The target is a thioredoxin-like fold domain-containing protein from Pseudomonadota.

Target sequence: MRPLKESLAGLALAALLMLGAAPARSTDLPPAADLRAEADLRAEAEQARRQGGPLIVIYSRRDCKYCETVKRDYLQPLTANPRYRQQVLVRQINQDSAAPLTDFRGQPSSHARFAADEKIKLVPVVAFYGPNGRRLAEPIVGARLPDFYQGYLEEAIEQSIGALQAR

Starting binder sequence: DSEEELWKKIEKILKKYGISEEERKKAKLFFEDALEQGFMRAFIKYIAKLMGNKKIFDELEKVYKEYKKQ

In silico complex, binder last:
Amino acid sequence: MRPLKESLAGLALAALLMLGAAPARSTDLPPAADLRAEADLRAEAEQARRQGGPLIVIYSRRDCKYCETVKRDYLQPLTANPRYRQQVLVRQINQDSAAPLTDFRGQPSSHARFAADEKIKLVPVVAFYGPNGRRLAEPIVGARLPDFYQGYLEEAIEQSIGALQAR
Amino acid sequence: DSEEELWKKIEKILKKYGISEEERKKAKLFFEDALEQGFMRAFIKYIAKLMGNKKIFDELEKVYKEYKKQ
Repeated sequence: MRPLKESLAGLALAALLMLGAAPARSTDLPPAADLRAEADLRAEAEQARRQGGPLIVIYSRRDCKYCETVKRDYLQPLTANPRYRQQVLVRQINQDSAAPLTDFRGQPSSHARFAADEKIKLVPVVAFYGPNGRRLAEPIVGARLPDFYQGYLEEAIEQSIGALQAR
Repeated sequence: DSEEELWKKIEKILKKYGISEEERKKAKLFFEDALEQGFMRAFIKYIAKLMGNKKIFDELEKVYKEYKKQ
């Protein structure tokens, strides 16, 4: 066994070069605050509760410029913020998607069906959920004035944490 | 009418702390939106941050709590 410890950087570089295709530069980026599409509302609401905060859901659709603004400017930074990133989960439901999800009762549904059941008509809507789909704070509807949006988001998170602690 | 009375109490406090008429006009817009949307504590925090003053936060929060008891 040759001690190639001196060339561990070389072996890693060679492996990256041997891959040859897309350099791993996009996979080497720090974890972006990507908004993951929701798959299991019941499980994730319980995980958020165990972390001490809400499951935050943005209702979106593919051609929604304001949804992209809210995700980019307000929700993604939340997941990088040390104050919140270990207390909240942030997920996306696409009201125009048939993608499957498990609802708060553990039953099969879809993004579009669940959004309709929640009476989501215009997007974006940012909602704050606890276990069993309990709404922990008022939803933020629309792309409110930019100066106010961050304050509403922080207040809704604080209300949600308080509601969970009221047990 | 009750909303107008709440704003008058809030504005009196804003004047007490020397917040300009121009800033009070902007604050009124935020107050109206925050009250309608259920985010009045966000409004109160905004004012306290603008002034860098925890006492105005306590005064505004007290006024709002009294309003909610009606």

Every structure described here, and every rise, fall or lack of change in binding, is a computational estimate rather than a measurement.

## Step 1: Positions 30 and 41

With Phe30→Ser/Arg41→Tyr in the binder, computed binding goes down. In the starting design, Phe30 on helix 2 rests against target Phe148 and Tyr152, while Arg41 on helix 3 lies against target Glu155. The variant has no reliable predicted pose, so its contacts are unknown. Small, polar serine may suit that aromatic surface poorly, but the effects of the two substitutions cannot be separated. The starting design remains the incumbent, the best design so far.

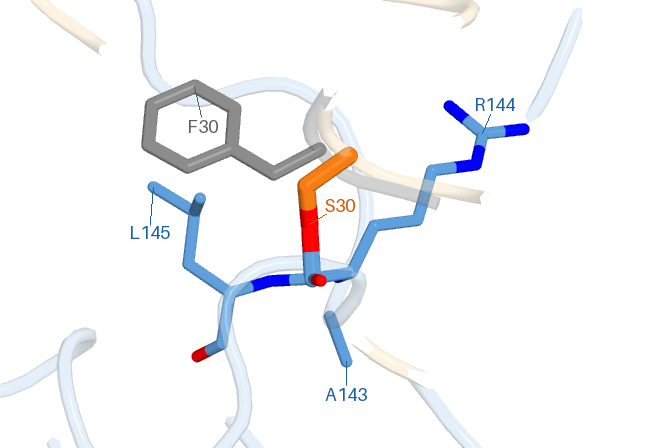
Phe30→Ser near target Ala143, Arg144 and Leu145, with the old binder laid onto the new pose, the old side chain gray, the new one orange and target residues blue. The close-ups each come from a single predicted structure, whose polar contacts are dashed; a bond that most other predictions lack is treated as absent in the text.

## Step 2: Position 39

Phe39→Leu, in the loop between binder helices 2 and 3, sends computed binding down. Phenylalanine here touches target Glu138, Ile140, Tyr152, Glu155 and Ala156. Leucine is also hydrophobic, yet its variant cannot be placed with confidence. A reasonable inference is that this site favors a broad, flat ring over a shorter, branched side chain.

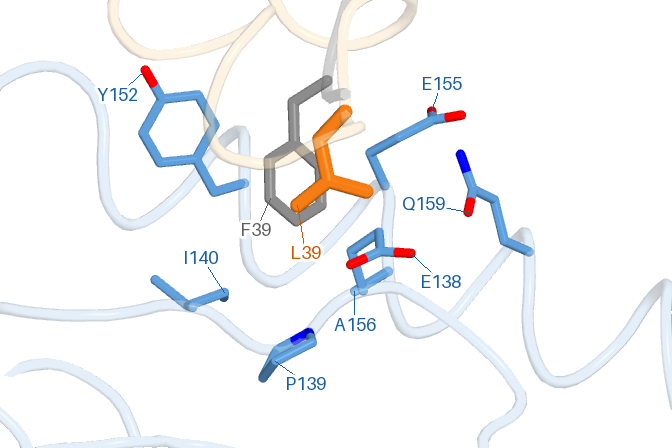
Phe39→Leu among target Glu138, Pro139, Ile140, Tyr152, Glu155, Ala156 and Gln159.

## Step 3: Position 41

Computed binding stays about level with Arg41→Val, and the incumbent is kept. Arginine lies against target Glu155, whereas valine is short and uncharged, and its placement is uncertain. The arginine contact seems to contribute little in this design, even though it brings opposite charges together.

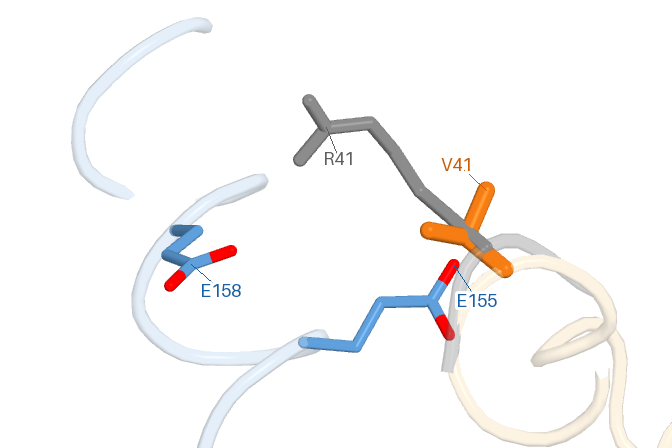
Arg41→Val beside target Glu155 and Glu158.

## Step 4: Position 42

Ala42→Gln on helix 3 brings computed binding down, so alanine stays. Its methyl group sits against target Gly151 and Tyr152, where the lack of a side chain on glycine allows a close approach. No dependable pose emerges with glutamine, which may be too long for this space.

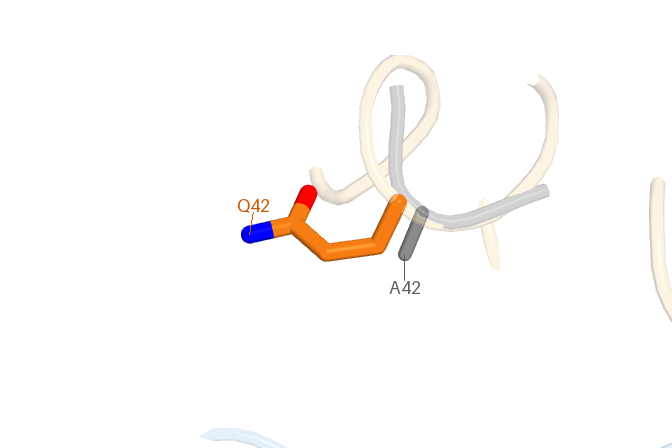
Ala42→Gln, with the old binder laid onto the new pose and no target residue near enough to draw.

## Step 5: Positions 30 and 33

After Phe30→Met/Asp33→Tyr, both on helix 2, computed binding goes down and the pair is dropped. In the incumbent, Asp33 forms a salt bridge with target Arg144 and a hydrogen bond to target Tyr152, while Phe30 meets target Phe148 and Tyr152. The new contacts are unresolved. Tyrosine cannot supply the negative charge for the salt bridge, which is one plausible cost, although methionine may share the responsibility.

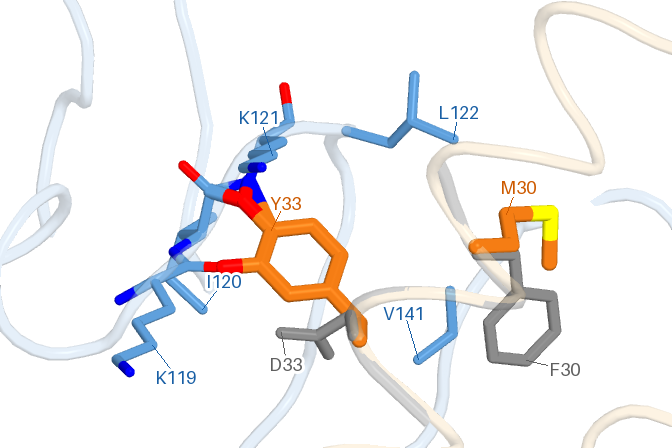
Phe30→Met/Asp33→Tyr with target Lys119, Ile120, Lys121, Leu122 and Val141, the old binder overlaid on the new pose.

## Step 6: Position 39

With Phe39→Tyr, computed binding goes up, and the variant becomes the incumbent. The ring still lies against target Glu138, Tyr152, Glu155 and Ala156. Contact with target Ile140 is lost, but a hydrogen bond to the backbone of target Glu138 appears. Tyrosine differs from phenylalanine only by a hydroxyl, so the gain probably comes from adding a polar anchor while preserving most of the aromatic packing.

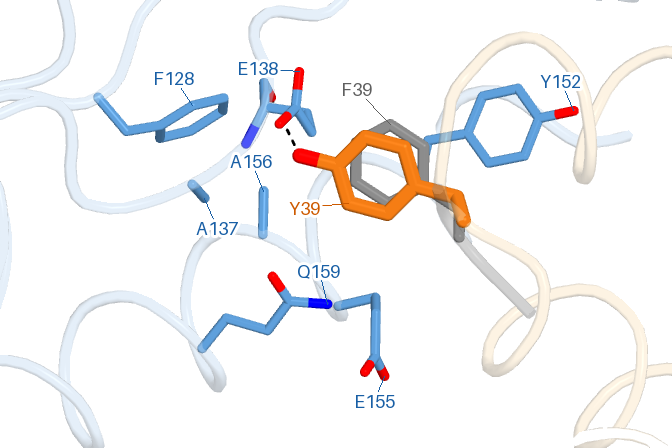
Phe39→Tyr among target Phe128, Ala137, Glu138, Tyr152, Glu155, Ala156 and Gln159.

## Step 7: Position 39

Tyr39→Ile drives computed binding sharply down, and tyrosine is retained. Isoleucine has neither a hydroxyl for the backbone of target Glu138 nor a ring to spread over target Tyr152, Glu155 and Ala156. The pose becomes uncertain, but as with leucine, hydrophobic character alone appears insufficient.

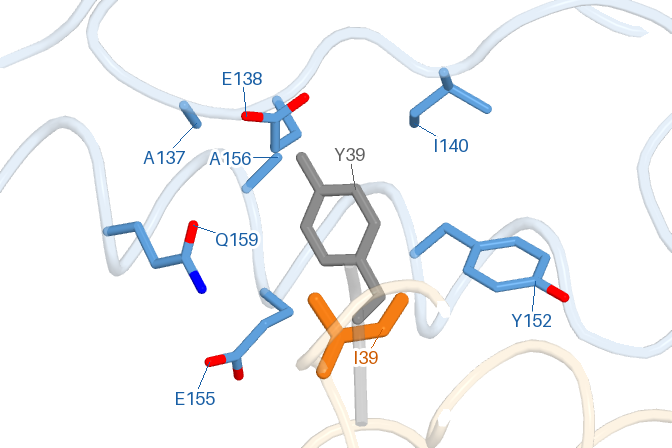
Tyr39→Ile among target Ala137, Glu138, Ile140, Tyr152, Glu155, Ala156 and Gln159.

## Step 8: Positions 38 and 42

Computed binding goes up with Gly38→Lys/Ala42→Thr, and both substitutions are carried forward. In the binder's loop, Gly38 has no stable contact, whereas Lys38 reaches the oppositely charged target Glu138. Thr42 keeps alanine's contacts with target Gly151 and Tyr152 and adds target Phe148. It also hydrogen-bonds to the backbone of target Gly151 and, through both side chain and backbone, to target Glu155.

Elsewhere, binder Arg41 loses its packing against target Glu155, and binder Lys45 loses its salt bridges with target Glu155 and Glu158. Threonine offers hydrogen bonding on a much shorter side chain than glutamine, which may suit this close approach. Still, neither substitution is tested alone, so the credit belongs to the pair.

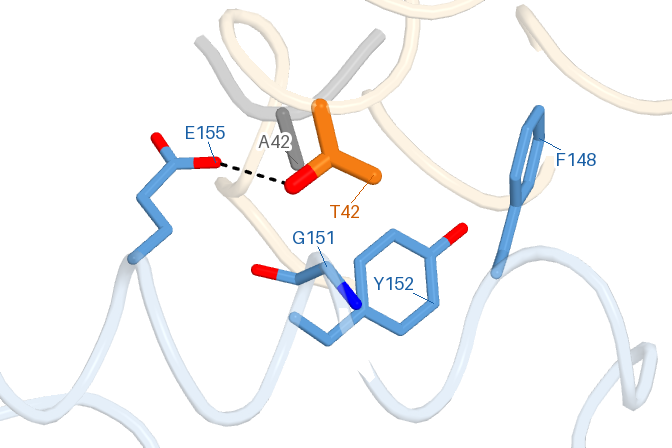
Ala42→Thr against target Phe148, Gly151, Tyr152 and Glu155.

## Step 9: Positions 33 and 38

Asp33→Asn/Lys38→Leu takes computed binding far down, leaving the incumbent in place. Asp33 pairs with target Arg144 and hydrogen-bonds to target Tyr152, and Lys38 lies against target Glu138. Each substitution removes a charge that complements its target neighbor, and the variant has no trustworthy pose. Lost electrostatic attraction is a likely cause, though the share of each position is unknown.

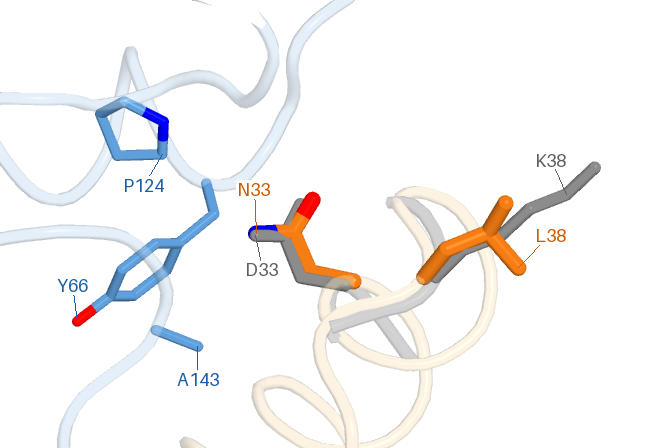
Asp33→Asn/Lys38→Leu with target Tyr66, Pro124 and Ala143, the old binder superposed on the new pose.

## Step 10: Positions 39 and 41

With Tyr39→Gly/Arg41→Thr, computed binding goes down steeply, and neither substitution is kept. In the incumbent, Tyr39 bonds to the backbone of target Glu138 and touches target Glu138, Tyr152, Glu155, Ala156 and Gln159, while Arg41 only grazes target Glu155. The variant's placement is unclear. Glycine removes the whole side chain and makes the loop more flexible, so it is the likelier cause, but a cost from threonine cannot be excluded.

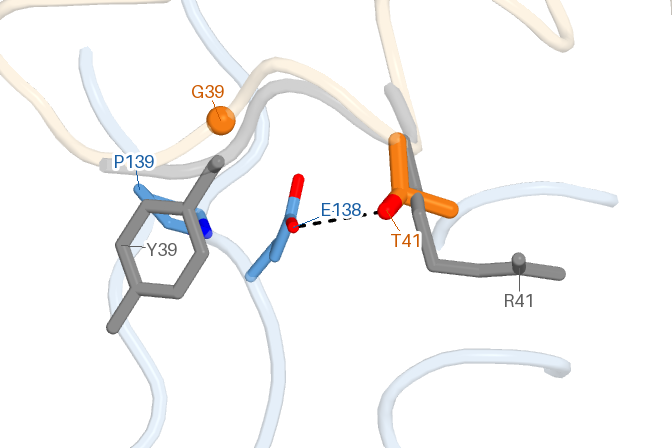
Tyr39→Gly/Arg41→Thr near target Glu138 and Pro139, with the old binder laid onto the new pose.

## Step 11: Position 39

Computed binding goes a long way down with Tyr39→Arg, so the incumbent stands. Arginine is large, donates hydrogen bonds and might seem a match for target Glu138 and Glu155, both of which tyrosine touches. Yet no convincing pose results. The site apparently depends more on the fit of an aromatic ring than on attraction to the nearby acids.

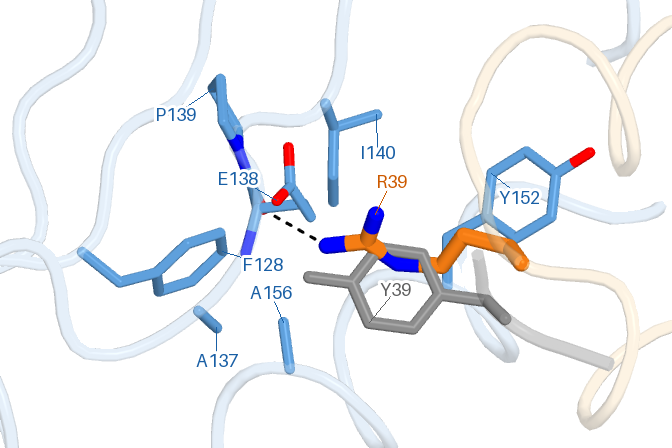
Tyr39→Arg among target Phe128, Ala137, Glu138, Pro139, Ile140, Tyr152 and Ala156.

## Step 12: Position 30

Phe30→Val moves computed binding up and gives a new incumbent. Going into this step, Phe30 touches target Leu145 and Phe148, and valine keeps only the Phe148 contact. Other binder residues adjust: Asp33 gains packing against target Tyr152, Arg41 settles back against target Glu155, and Gln37 loses its packing against target Arg144.

A compact hydrophobic side chain may let the binder seat itself better overall. The earlier serine and methionine variants each carry a second substitution, so their losses do not establish that position 30 needs a ring.

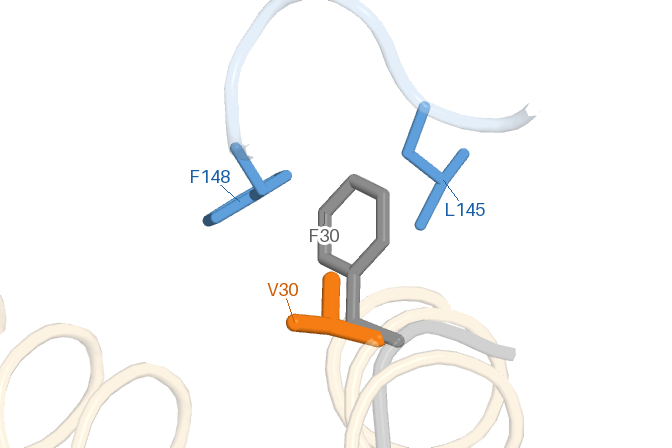
Phe30→Val beside target Leu145 and Phe148.

## Step 13: Position 51

Met51→Lys on helix 3 leaves computed binding essentially unchanged and is not adopted. Neither side chain makes a lasting contact with the target, which fits the lack of effect from adding a charge here.

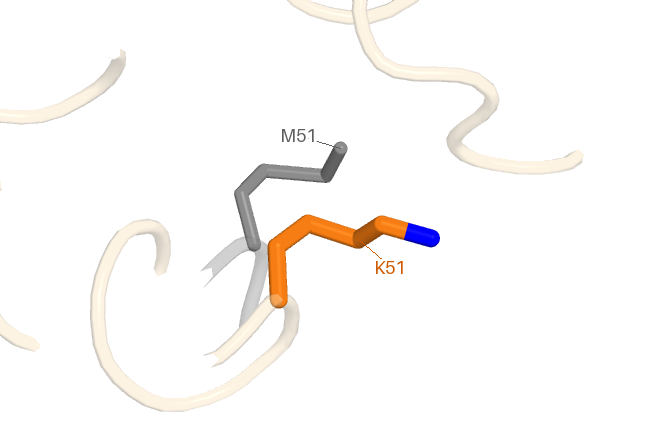
Met51→Lys, with no target residue close enough to show.

## Step 14: Positions 10 and 36

Under Ile10→Val/Glu36→Lys, computed binding goes down and the incumbent holds. Position 10, on helix 1, has no consistent target contact before or after. Glu36, on helix 2, forms a salt bridge with target Arg144. Lysine still touches that arginine but puts one positive charge beside another. Trading attraction for repulsion is the probable cause, although this step alone cannot rule out an effect of valine.

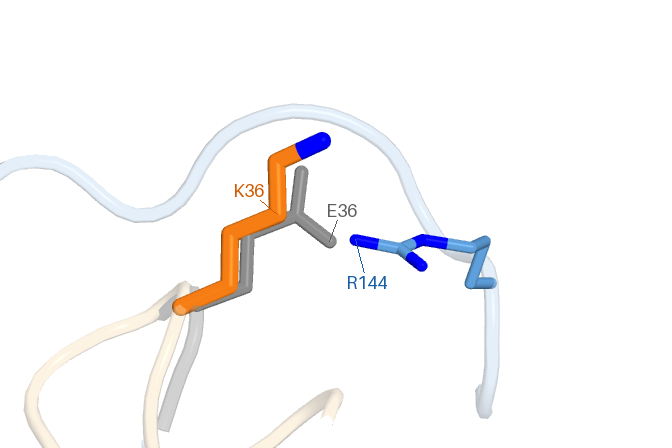
Glu36→Lys next to target Arg144.

## Step 15: Position 36

Glu36→Lys by itself also sends computed binding down. Again the salt bridge with target Arg144 gives way to neighboring like charges. This charge reversal is therefore enough to cause a predicted loss without any change at position 10, and the binder keeps Glu36.

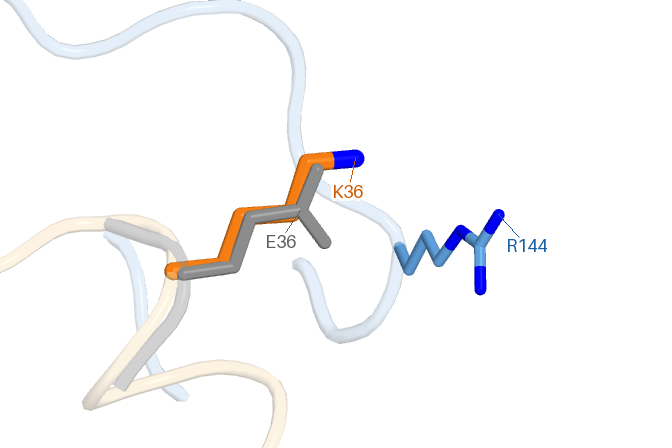
The single substitution Glu36→Lys, with target Arg144.

## Step 16: Positions 44 and 51

Computed binding goes up with Ile44→Arg/Met51→Lys, and both helix 3 substitutions enter the incumbent. Neither position has a stable target contact before or after, so the contacts do not explain the gain. Because Met51→Lys alone is neutral in the same background, the result points to Arg44, either by itself or together with Lys51.

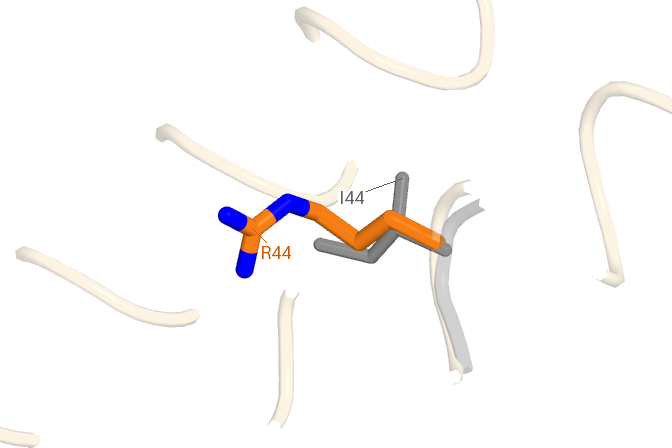
Ile44→Arg, with no target residue within drawing range.

## The resulting design

The best design overall is the incumbent after step 16, whose computed binding is far above that of the start and whose interface is confidently predicted. It carries Phe30→Val/Gly38→Lys/Phe39→Tyr/Ala42→Thr/Ile44→Arg/Met51→Lys.

Final binder sequence: DSEEELWKKIEKILKKYGISEEERKKAKLVFEDALEQKYMRTFRKYIAKLKGNKKIFDELEKVYKEYKKQ

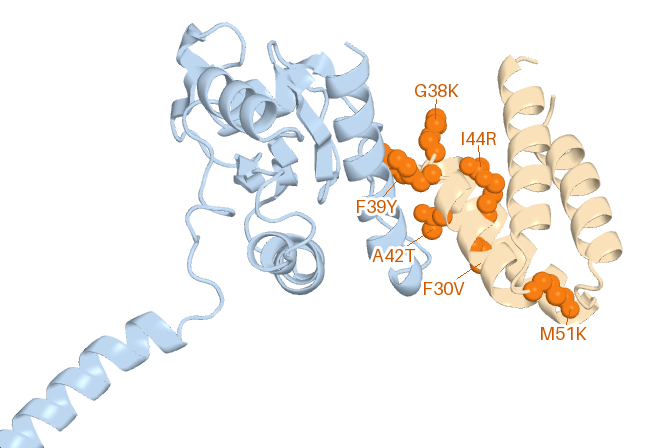
The whole final complex, with the target pale blue, the binder pale orange and side chains that differ from the start as orange spheres.

## What the target wants from a binder

The predictions most clearly favor an aromatic ring at binder position 39, preferably tyrosine, which lies against target Tyr152 and its neighbors while bonding to the backbone of target Glu138. At position 30 they favor compact, hydrophobic valine against target Phe148. They also favor, as a pair, a small hydrogen-bonding threonine at 42, facing target Gly151 and Glu155, and a lysine at 38, beside target Glu138.

Around target Arg144, the predictions favor acidic side chains at binder positions 33 and 36, with the cleaner evidence for Glu36. Binder Ala34, Gln37 and Tyr46 also contribute contacts, but their preferences are untested. Position 41 tolerates valine in the starting design, and Arg44 with Lys51 is favored despite making no steady contact.

The substitutions to avoid, on these predictions, are those that remove the ring at 39, put a long side chain such as glutamine at 42, reverse the charge at 36, or neutralize 33 and 38 together.